Researcher: The target is the toxin ParE1/3/4 from Pseudomonadota: MRTIRLTAAAEADIIEILEHSEREFGPAARERYDRLMRSALRDLAESPTRPGSAARRELGDDIRSWHLRLSRERAKVDGLAVRRPRHLLLYALIGDDVVGILRVLHDAMELHRHIDPAITFPPSD

The starting minibinder is: SFEERYRKLVDIFEELAKRFEKAPISEYDEIRKEAEAKARELGLSEEEVSLVRFYANSVRALAELEAETGEKYDPEALLDFFKSLAEDYLKSKQ

In silico complex, binder last:
């Protein structure tokens, strides 16, 4: 099990996401998102290359991402879960013992940049 | 000693931070390689050299992300993060 270390940037990202969730949907929604974040960090501490983790080789050899939706079921308490998680963790494998969380990003910002530019997305609306 | 090895690592991290501030991203890989070579010349272990690589690669990753998305990062906070990581690593090997 690896130690999770958060950069100041990642901590700021989390705070902003939780404050936004509270402003838009109230304190209960913030608590559900916070629980989701903690569950995702635990998932990466247990197995940082678990199924669903994506290598981000364009950013570096040891850079990976983990979409929060992949921790949704594990974060559920009494049937309460974040309905449509929209963020991913960008993290670094640092030696054998540390997972460094670099940023927490909205999924619309990252996913499209890793697909062959010749491939177009259909309209999603 | 711990203090000598820690100071060597911190000096390399700080020099990297200064160089990255002034250089275009296209030069980052060469700057990293020079820093790794310097660390080996100073007698640091391959694990300690790998901390230099991880720092430089993290700076490059965040700089690339900023260039593509505008998501800014704090270079001094990242530097401090890696100083703390190096301290913890070296203490674990005493």
């Amino acid at each position: 099990m690896r130690t999770i270390r958060l950069t100041a940037a990642a901590e700021a990202d989390i705070i902003e996401i939780l404050e936004h969730s509270e402003r838009e949907f109230g304190p209960a929604a913030r608590e559900r998102y916070d629980r989701l974040m903690r569950s995702a960090l635990r998932d990466l501490a247990e197995s940082p290359t678990r199924p669903g983790s994506a290598a981000r080789r364009e950013l570096g050899d040891d850079i990976r991402s983990w979409h929060l939706r992949l921790s949704r079921e594990r974060a559920k308490v009494d049937g309460l879960a974040v309905r449509r998680p929209r963020h991913l963790l960008l993290y670094a494998l640092i030696g054998d013992d540390v997972v460094g969380i670099l940023r927490v990003l909205h999924d619309a910002m990252e996913l499209h940049r890793h697909i062959d530019p010749a491939i177009t997305f259909p309209p999603s609306d | 000693s711990f203090e000598e090895r820690y100071r060597k690592l911190v000096d390399i991290f700080e020099e990297l931070a200064k160089r990255f501030e002034k250089a275009p991203i296209s030069e980052y890989d060469e700057i990293r390689k020079e820093a790794e070579a310097k660390a080996r010349e100073l007698g640091l272990s391959e694990e300690e050299v790998s901390l230099v690589r991880f720092y430089a690669n993290s700076v490059r990753a965040l700089a690339e992300l900023e260039a593509e998305t505008g998501e800014k990062y704090d270079p001094e906070a990242l530097l401090d993060f890696f100083k703390s990581l190096a301290e913890d690593y070296l203490k674990s090997k005493q």

Modeller: All structures and outcomes here are computed predictions, not measurements, and real binding may differ.

Researcher: What's E68Q in the binder likely to do to binding?

Modeller: Likely enhance it greatly, so this variant becomes the running best. Neither side chain at this helix 3 position holds a steady contact with the target. However, binder E71 no longer sits close to target D13, so relief of repulsion between two acids may contribute indirectly.

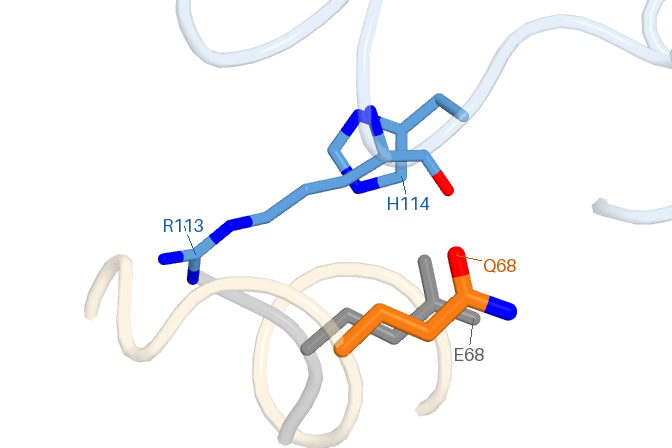
E68Q with target R113 and H114, showing the old side chain in gray, the new one in orange and target residues in blue. Only one of the repeated predictions is pictured each time, with dashes for its possible hydrogen bonds; the text goes by what most predictions agree on, which may be fewer bonds.

Researcher: Is binding to the target diminished in the L65F/F81Y variant?

Modeller: Yes, sharply, in the prediction. Binder L65 in helix 3 rests against target L105, and binder F81 in helix 4 against target R5, L6 and T7. The variant cannot be placed reliably on the target. Either larger side chain might crowd its site, but their effects can't be separated.

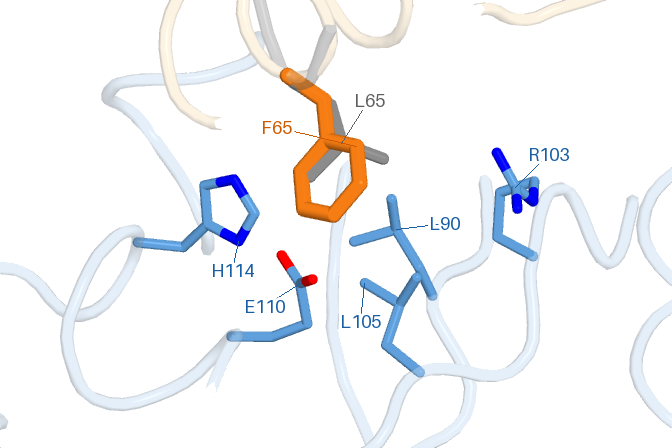
L65F, overlaid on the running best's pose, with target L90, R103, L105, E110 and H114.

Researcher: True or false: Q68F/D88N would boost the binder's affinity.

Modeller: False; predicted affinity falls steeply. Binder F68 finds no steady partner, while in helix 4 the neutral N88 only grazes target R5, where D88 forms a salt bridge. Binder K72 also loses its backbone hydrogen bond to target R103, and binder E71 is near target D13 again. The lost bridge is a plausible cause, though either substitution could contribute.

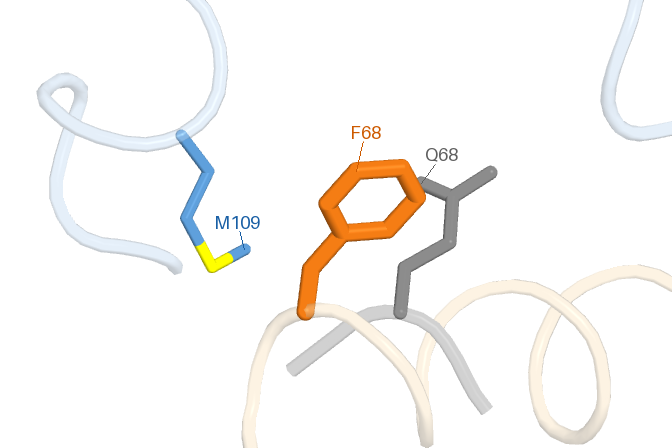
Q68F with target M109, the earlier binder overlaid on the variant's pose.

Researcher: Is binding preserved in the R53N variant?

Modeller: No, it's predicted to be much reduced. Binder R53 in helix 3 lightly touches target D62, whereas the shorter, uncharged asparagine makes no lasting contact. Packing also disappears between binder F54 and target G95, and between binder F82 and target I94. A positive charge near that aspartate may matter more than the light contact suggests.

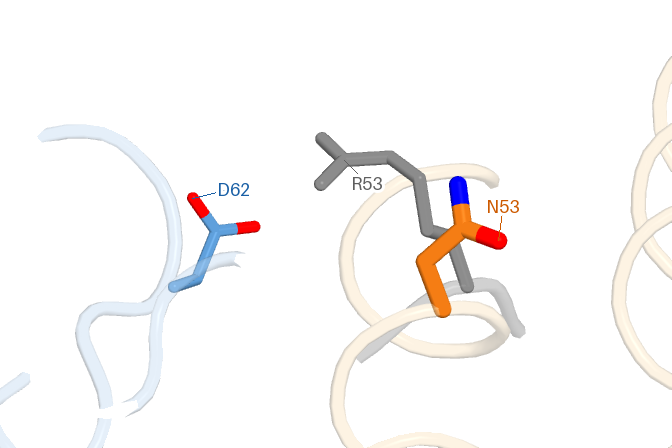
R53N with target D62.

Researcher: Will L78M let the binder engage the target more strongly?

Modeller: No, about as strongly in the model, so leucine stays. Both hydrophobic side chains only brush target T7 and L102 from helix 4.

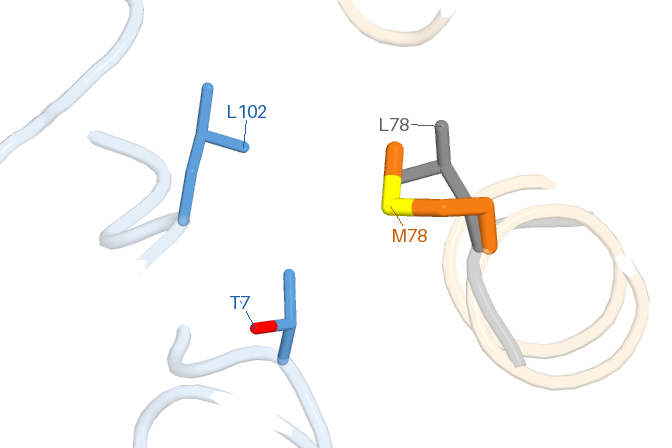
L78M with target T7 and L102.

Researcher: Would D88I strengthen how the binder grips the target?

Modeller: No, it's expected to weaken the grip severely. No dependable pose emerges, and isoleucine cannot replace the salt bridge to target R5. Together with the variant containing D88N, this suggests that the binder needs a negative charge here.

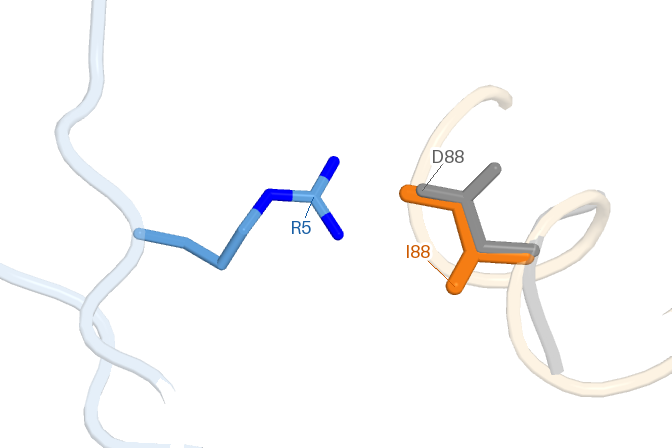
D88I, overlaid on the running best's pose, with target R5.

Researcher: What's T69D likely to do to binding?

Modeller: Likely diminish it. Binder T69 in helix 3 grazes target E110, while the aspartate lies against target M109. Binder S58 gains packing with target L102, and binder R60 a hydrogen bond to the backbone of target E58. Those gains don't explain the decline; bringing an acid near target E110 might.

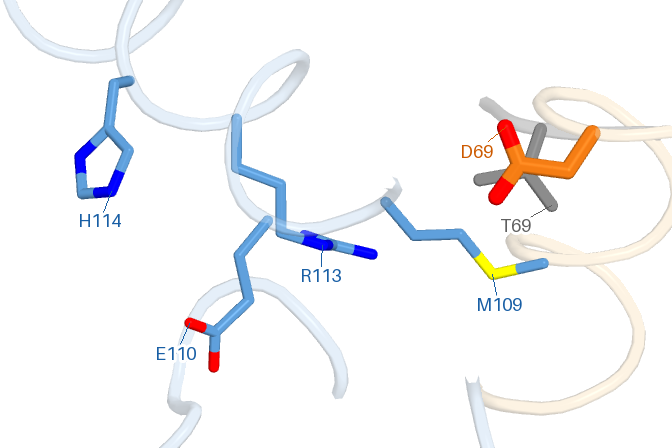
T69D with target M109, E110, R113 and H114.

Researcher: Is binding diminished in the N57T variant?

Modeller: No, predicted binding is about level, and asparagine stays. Binder N57 in helix 3 hydrogen-bonds to target D62; threonine trades that for glancing contacts with target L59, D62 and I63. That hydrogen bond appears dispensable.

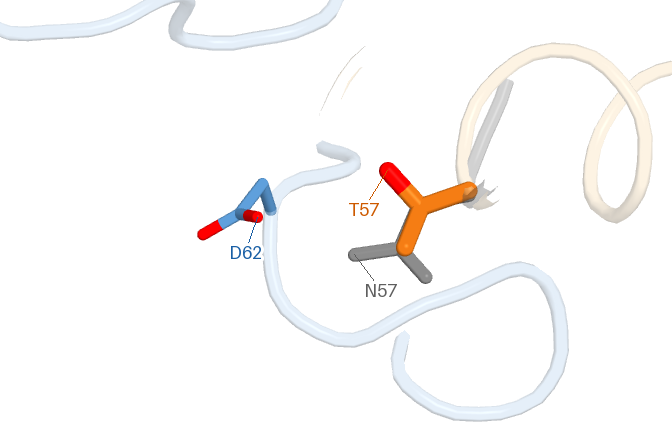
N57T with target D62.

Researcher: True or false: T69I would boost affinity for the target.

Modeller: False; computed affinity stays roughly level, so threonine is kept. Isoleucine exchanges the light touch on target E110 for packing against target M109. Aspartate reaches that methionine too, which suggests that its charge is the liability and the packing adds little.

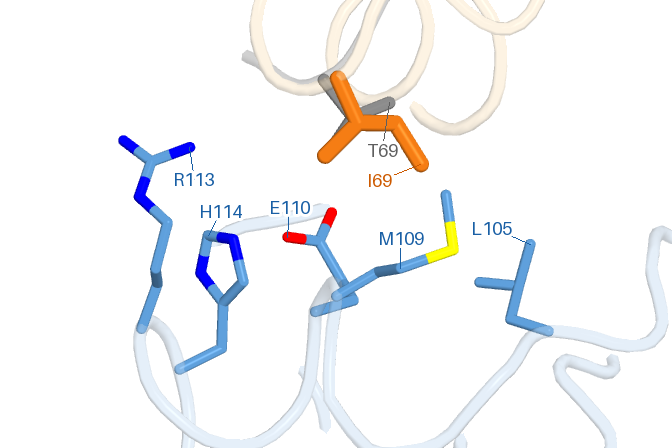
T69I with target L105, M109, E110, R113 and H114.

Researcher: Is binding preserved in the R53K/F81L variant?

Modeller: No, modelled binding is greatly reduced, with no trustworthy pose. Lysine keeps the charge but has less reach toward target D62, and leucine lacks the ring that covers target R5, L6 and T7. Either change, or both, could be responsible.

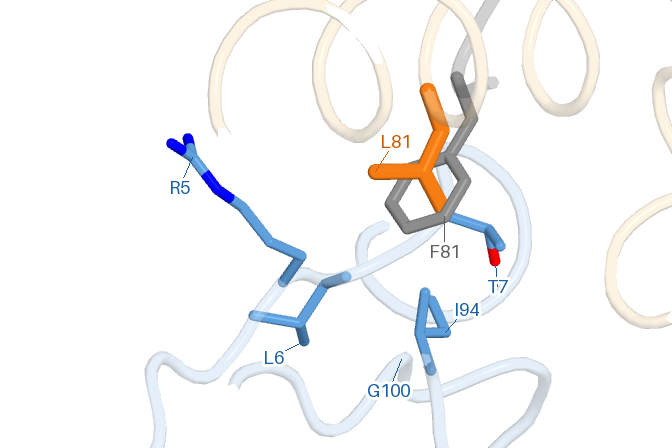
F81L with target R5, L6, T7, I94 and G100.

Researcher: Will S58W/L85M let the binder engage more strongly?

Modeller: No, far less strongly, by prediction. Binder S58 in helix 3 just reaches target A92 and L102, and binder L85 in helix 4 nestles against target R5, I94 and V98. The variant's placement is too uncertain to show new contacts. Tryptophan may be too bulky for the serine's space, but the methionine can't be ruled out.

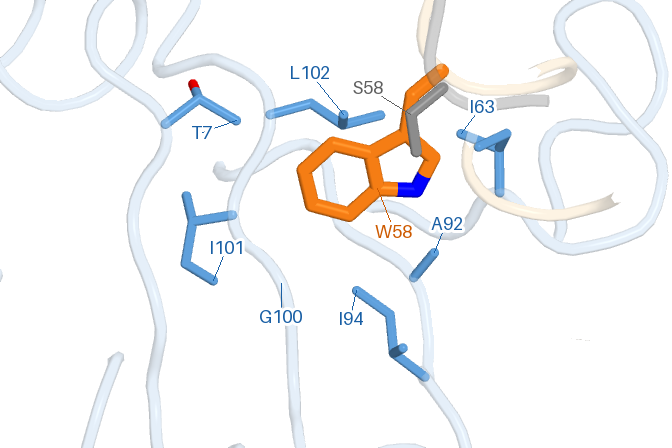
S58W with nearby target residues, including I63, A92, I94 and L102.

Researcher: Would A61L strengthen the binder's grip?

Modeller: No, the predicted grip is much weaker. Binder A61 in helix 3 fits against target L59 and I63; leucine meets target L59 and L90, and the pose shifts. Binder F54 moves from target D62 and G95 to I63 and A92, binder L51 settles on target I94, and binder K72 loses its hydrogen bond to target R103. The larger side chain probably keeps the helix from seating as before.

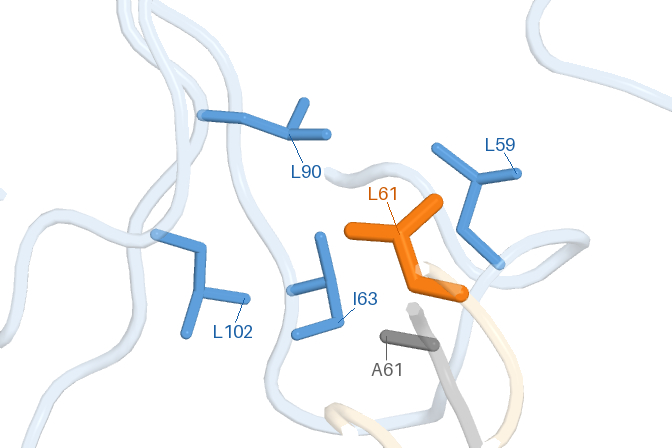
A61L with target L59, I63, L90 and L102.

Researcher: What's L85F likely to do to binding?

Modeller: Likely diminish it greatly. Phenylalanine touches target R5, I94 and V98 just as leucine does, so the contacts don't account for the drop. A rigid ring may simply fit there less well.

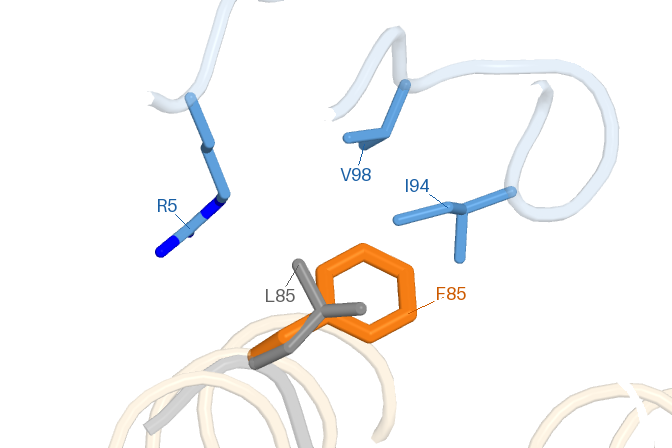
L85F with target R5, I94 and V98.

Researcher: Is binding diminished in the L51Y variant?

Modeller: No; it is predicted to be greatly enhanced, and L51Y joins E68Q in the running best. From helix 3, binder L51 only skims target I94, whereas tyrosine packs against it. The longer aromatic side chain probably covers this hydrophobic strand residue better.

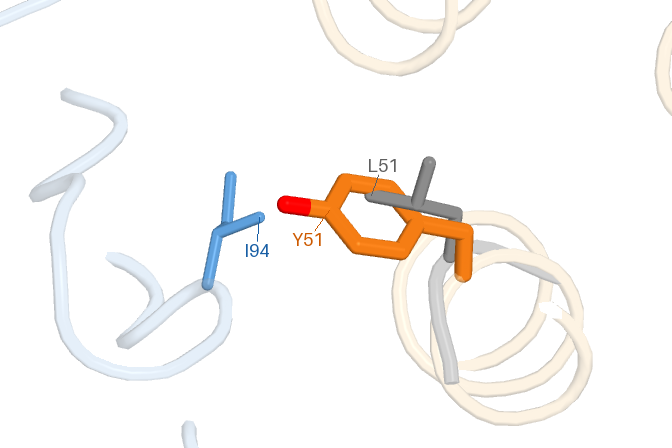
L51Y with target I94.

Researcher: True or false: F54A/E64V would boost the binder's affinity.

Modeller: True, predicted affinity goes up, and both helix 3 substitutions are carried forward. Binder A54 keeps the contact with target I94 but gives up G95, while binder V64 keeps target L59 and adds I115, hydrophobic partners that suit valine. Binder E47 now lies against target G95 and hydrogen-bonds to the backbone of target D96, despite their like charges. Binder K72 loses its hydrogen bond to target R103. Neither substitution can be credited alone.

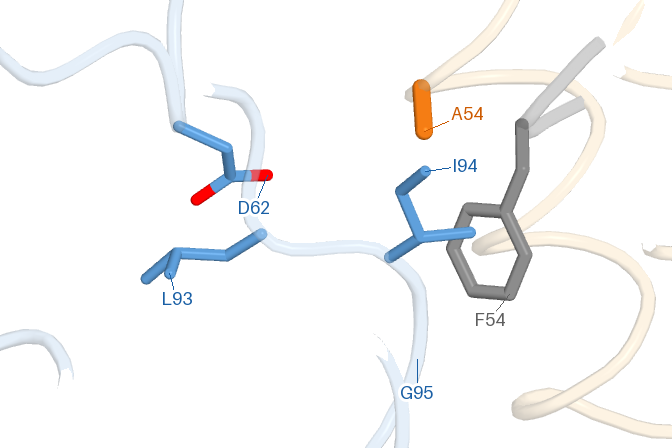
F54A with target D62, L93, I94 and G95.

Researcher: Is binding preserved in the N57S/A61G variant?

Modeller: Yes, essentially preserved in the model, so the running best stands. Binder S57 still touches target I63 but loses asparagine's packing on target D61 and the hydrogen bond to its backbone. Binder G61 keeps the backbone hydrogen bond with target L59 but loses alanine's packing on L59 and I63. A new salt bridge from binder R32 to target D61, and contact between binder F81 and target G100, may compensate.

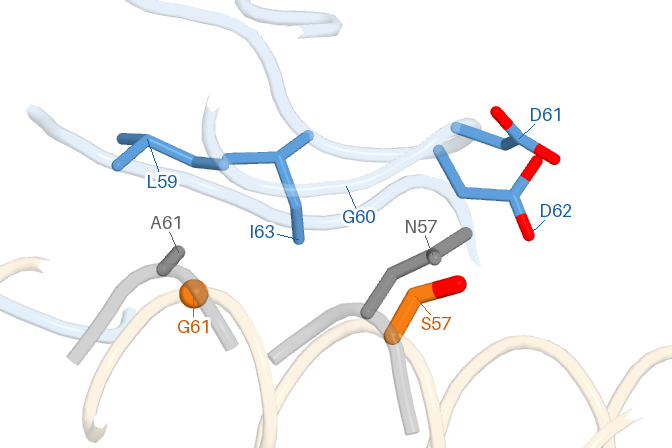
N57S/A61G with target L59, G60, D61, D62 and I63.

Researcher: Which design is best overall?

Modeller: L51Y/F54A/E64V/E68Q, which has a confidently modelled interface and is predicted to bind far better than the start. Its sequence is: SFEERYRKLVDIFEELAKRFEKAPISEYDEIRKEAEAKARELGLSEEEVSYVRAYANSVRALAVLEAQTGEKYDPEALLDFFKSLAEDYLKSKQ

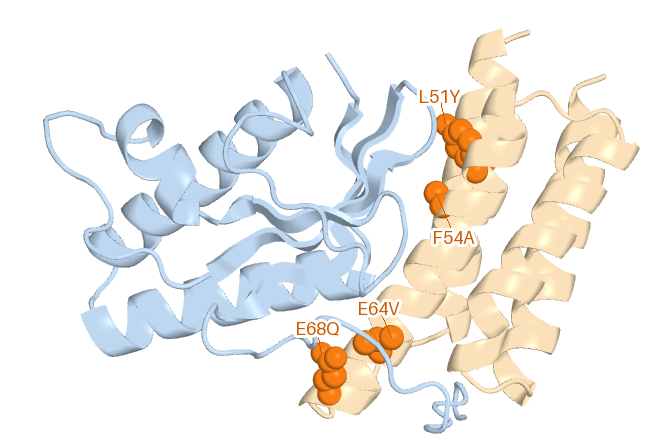
The final complex, with the target pale blue, the binder pale orange and side chains that differ from the start as orange spheres.

Researcher: What does this target want from a binder?

Modeller: The predictions favor hydrophobic packing from helices 3 and 4, supported by complementary charges. Target I94 is a hub, met by binder Y51, A54, F82 and L85; tyrosine is preferred to leucine at 51, but leucine to phenylalanine at 85. Binder R53 pairs with target D62, and binder D88 with target R5, so keep those charges. On the binder, glutamine is favored over glutamate at 68, threonine or isoleucine over aspartate at 69, and A54 and V64 as a pair.

Keep binder position 61 small against target L59 and I63. Retaining binder S58, L65 and F81 is prudent, although that evidence comes from double substitutions, while positions 57 and 78 tolerate modest changes. Above all, the predictions argue against adding bulk where the helices already sit close, or removing the charges that face target R5 and D62.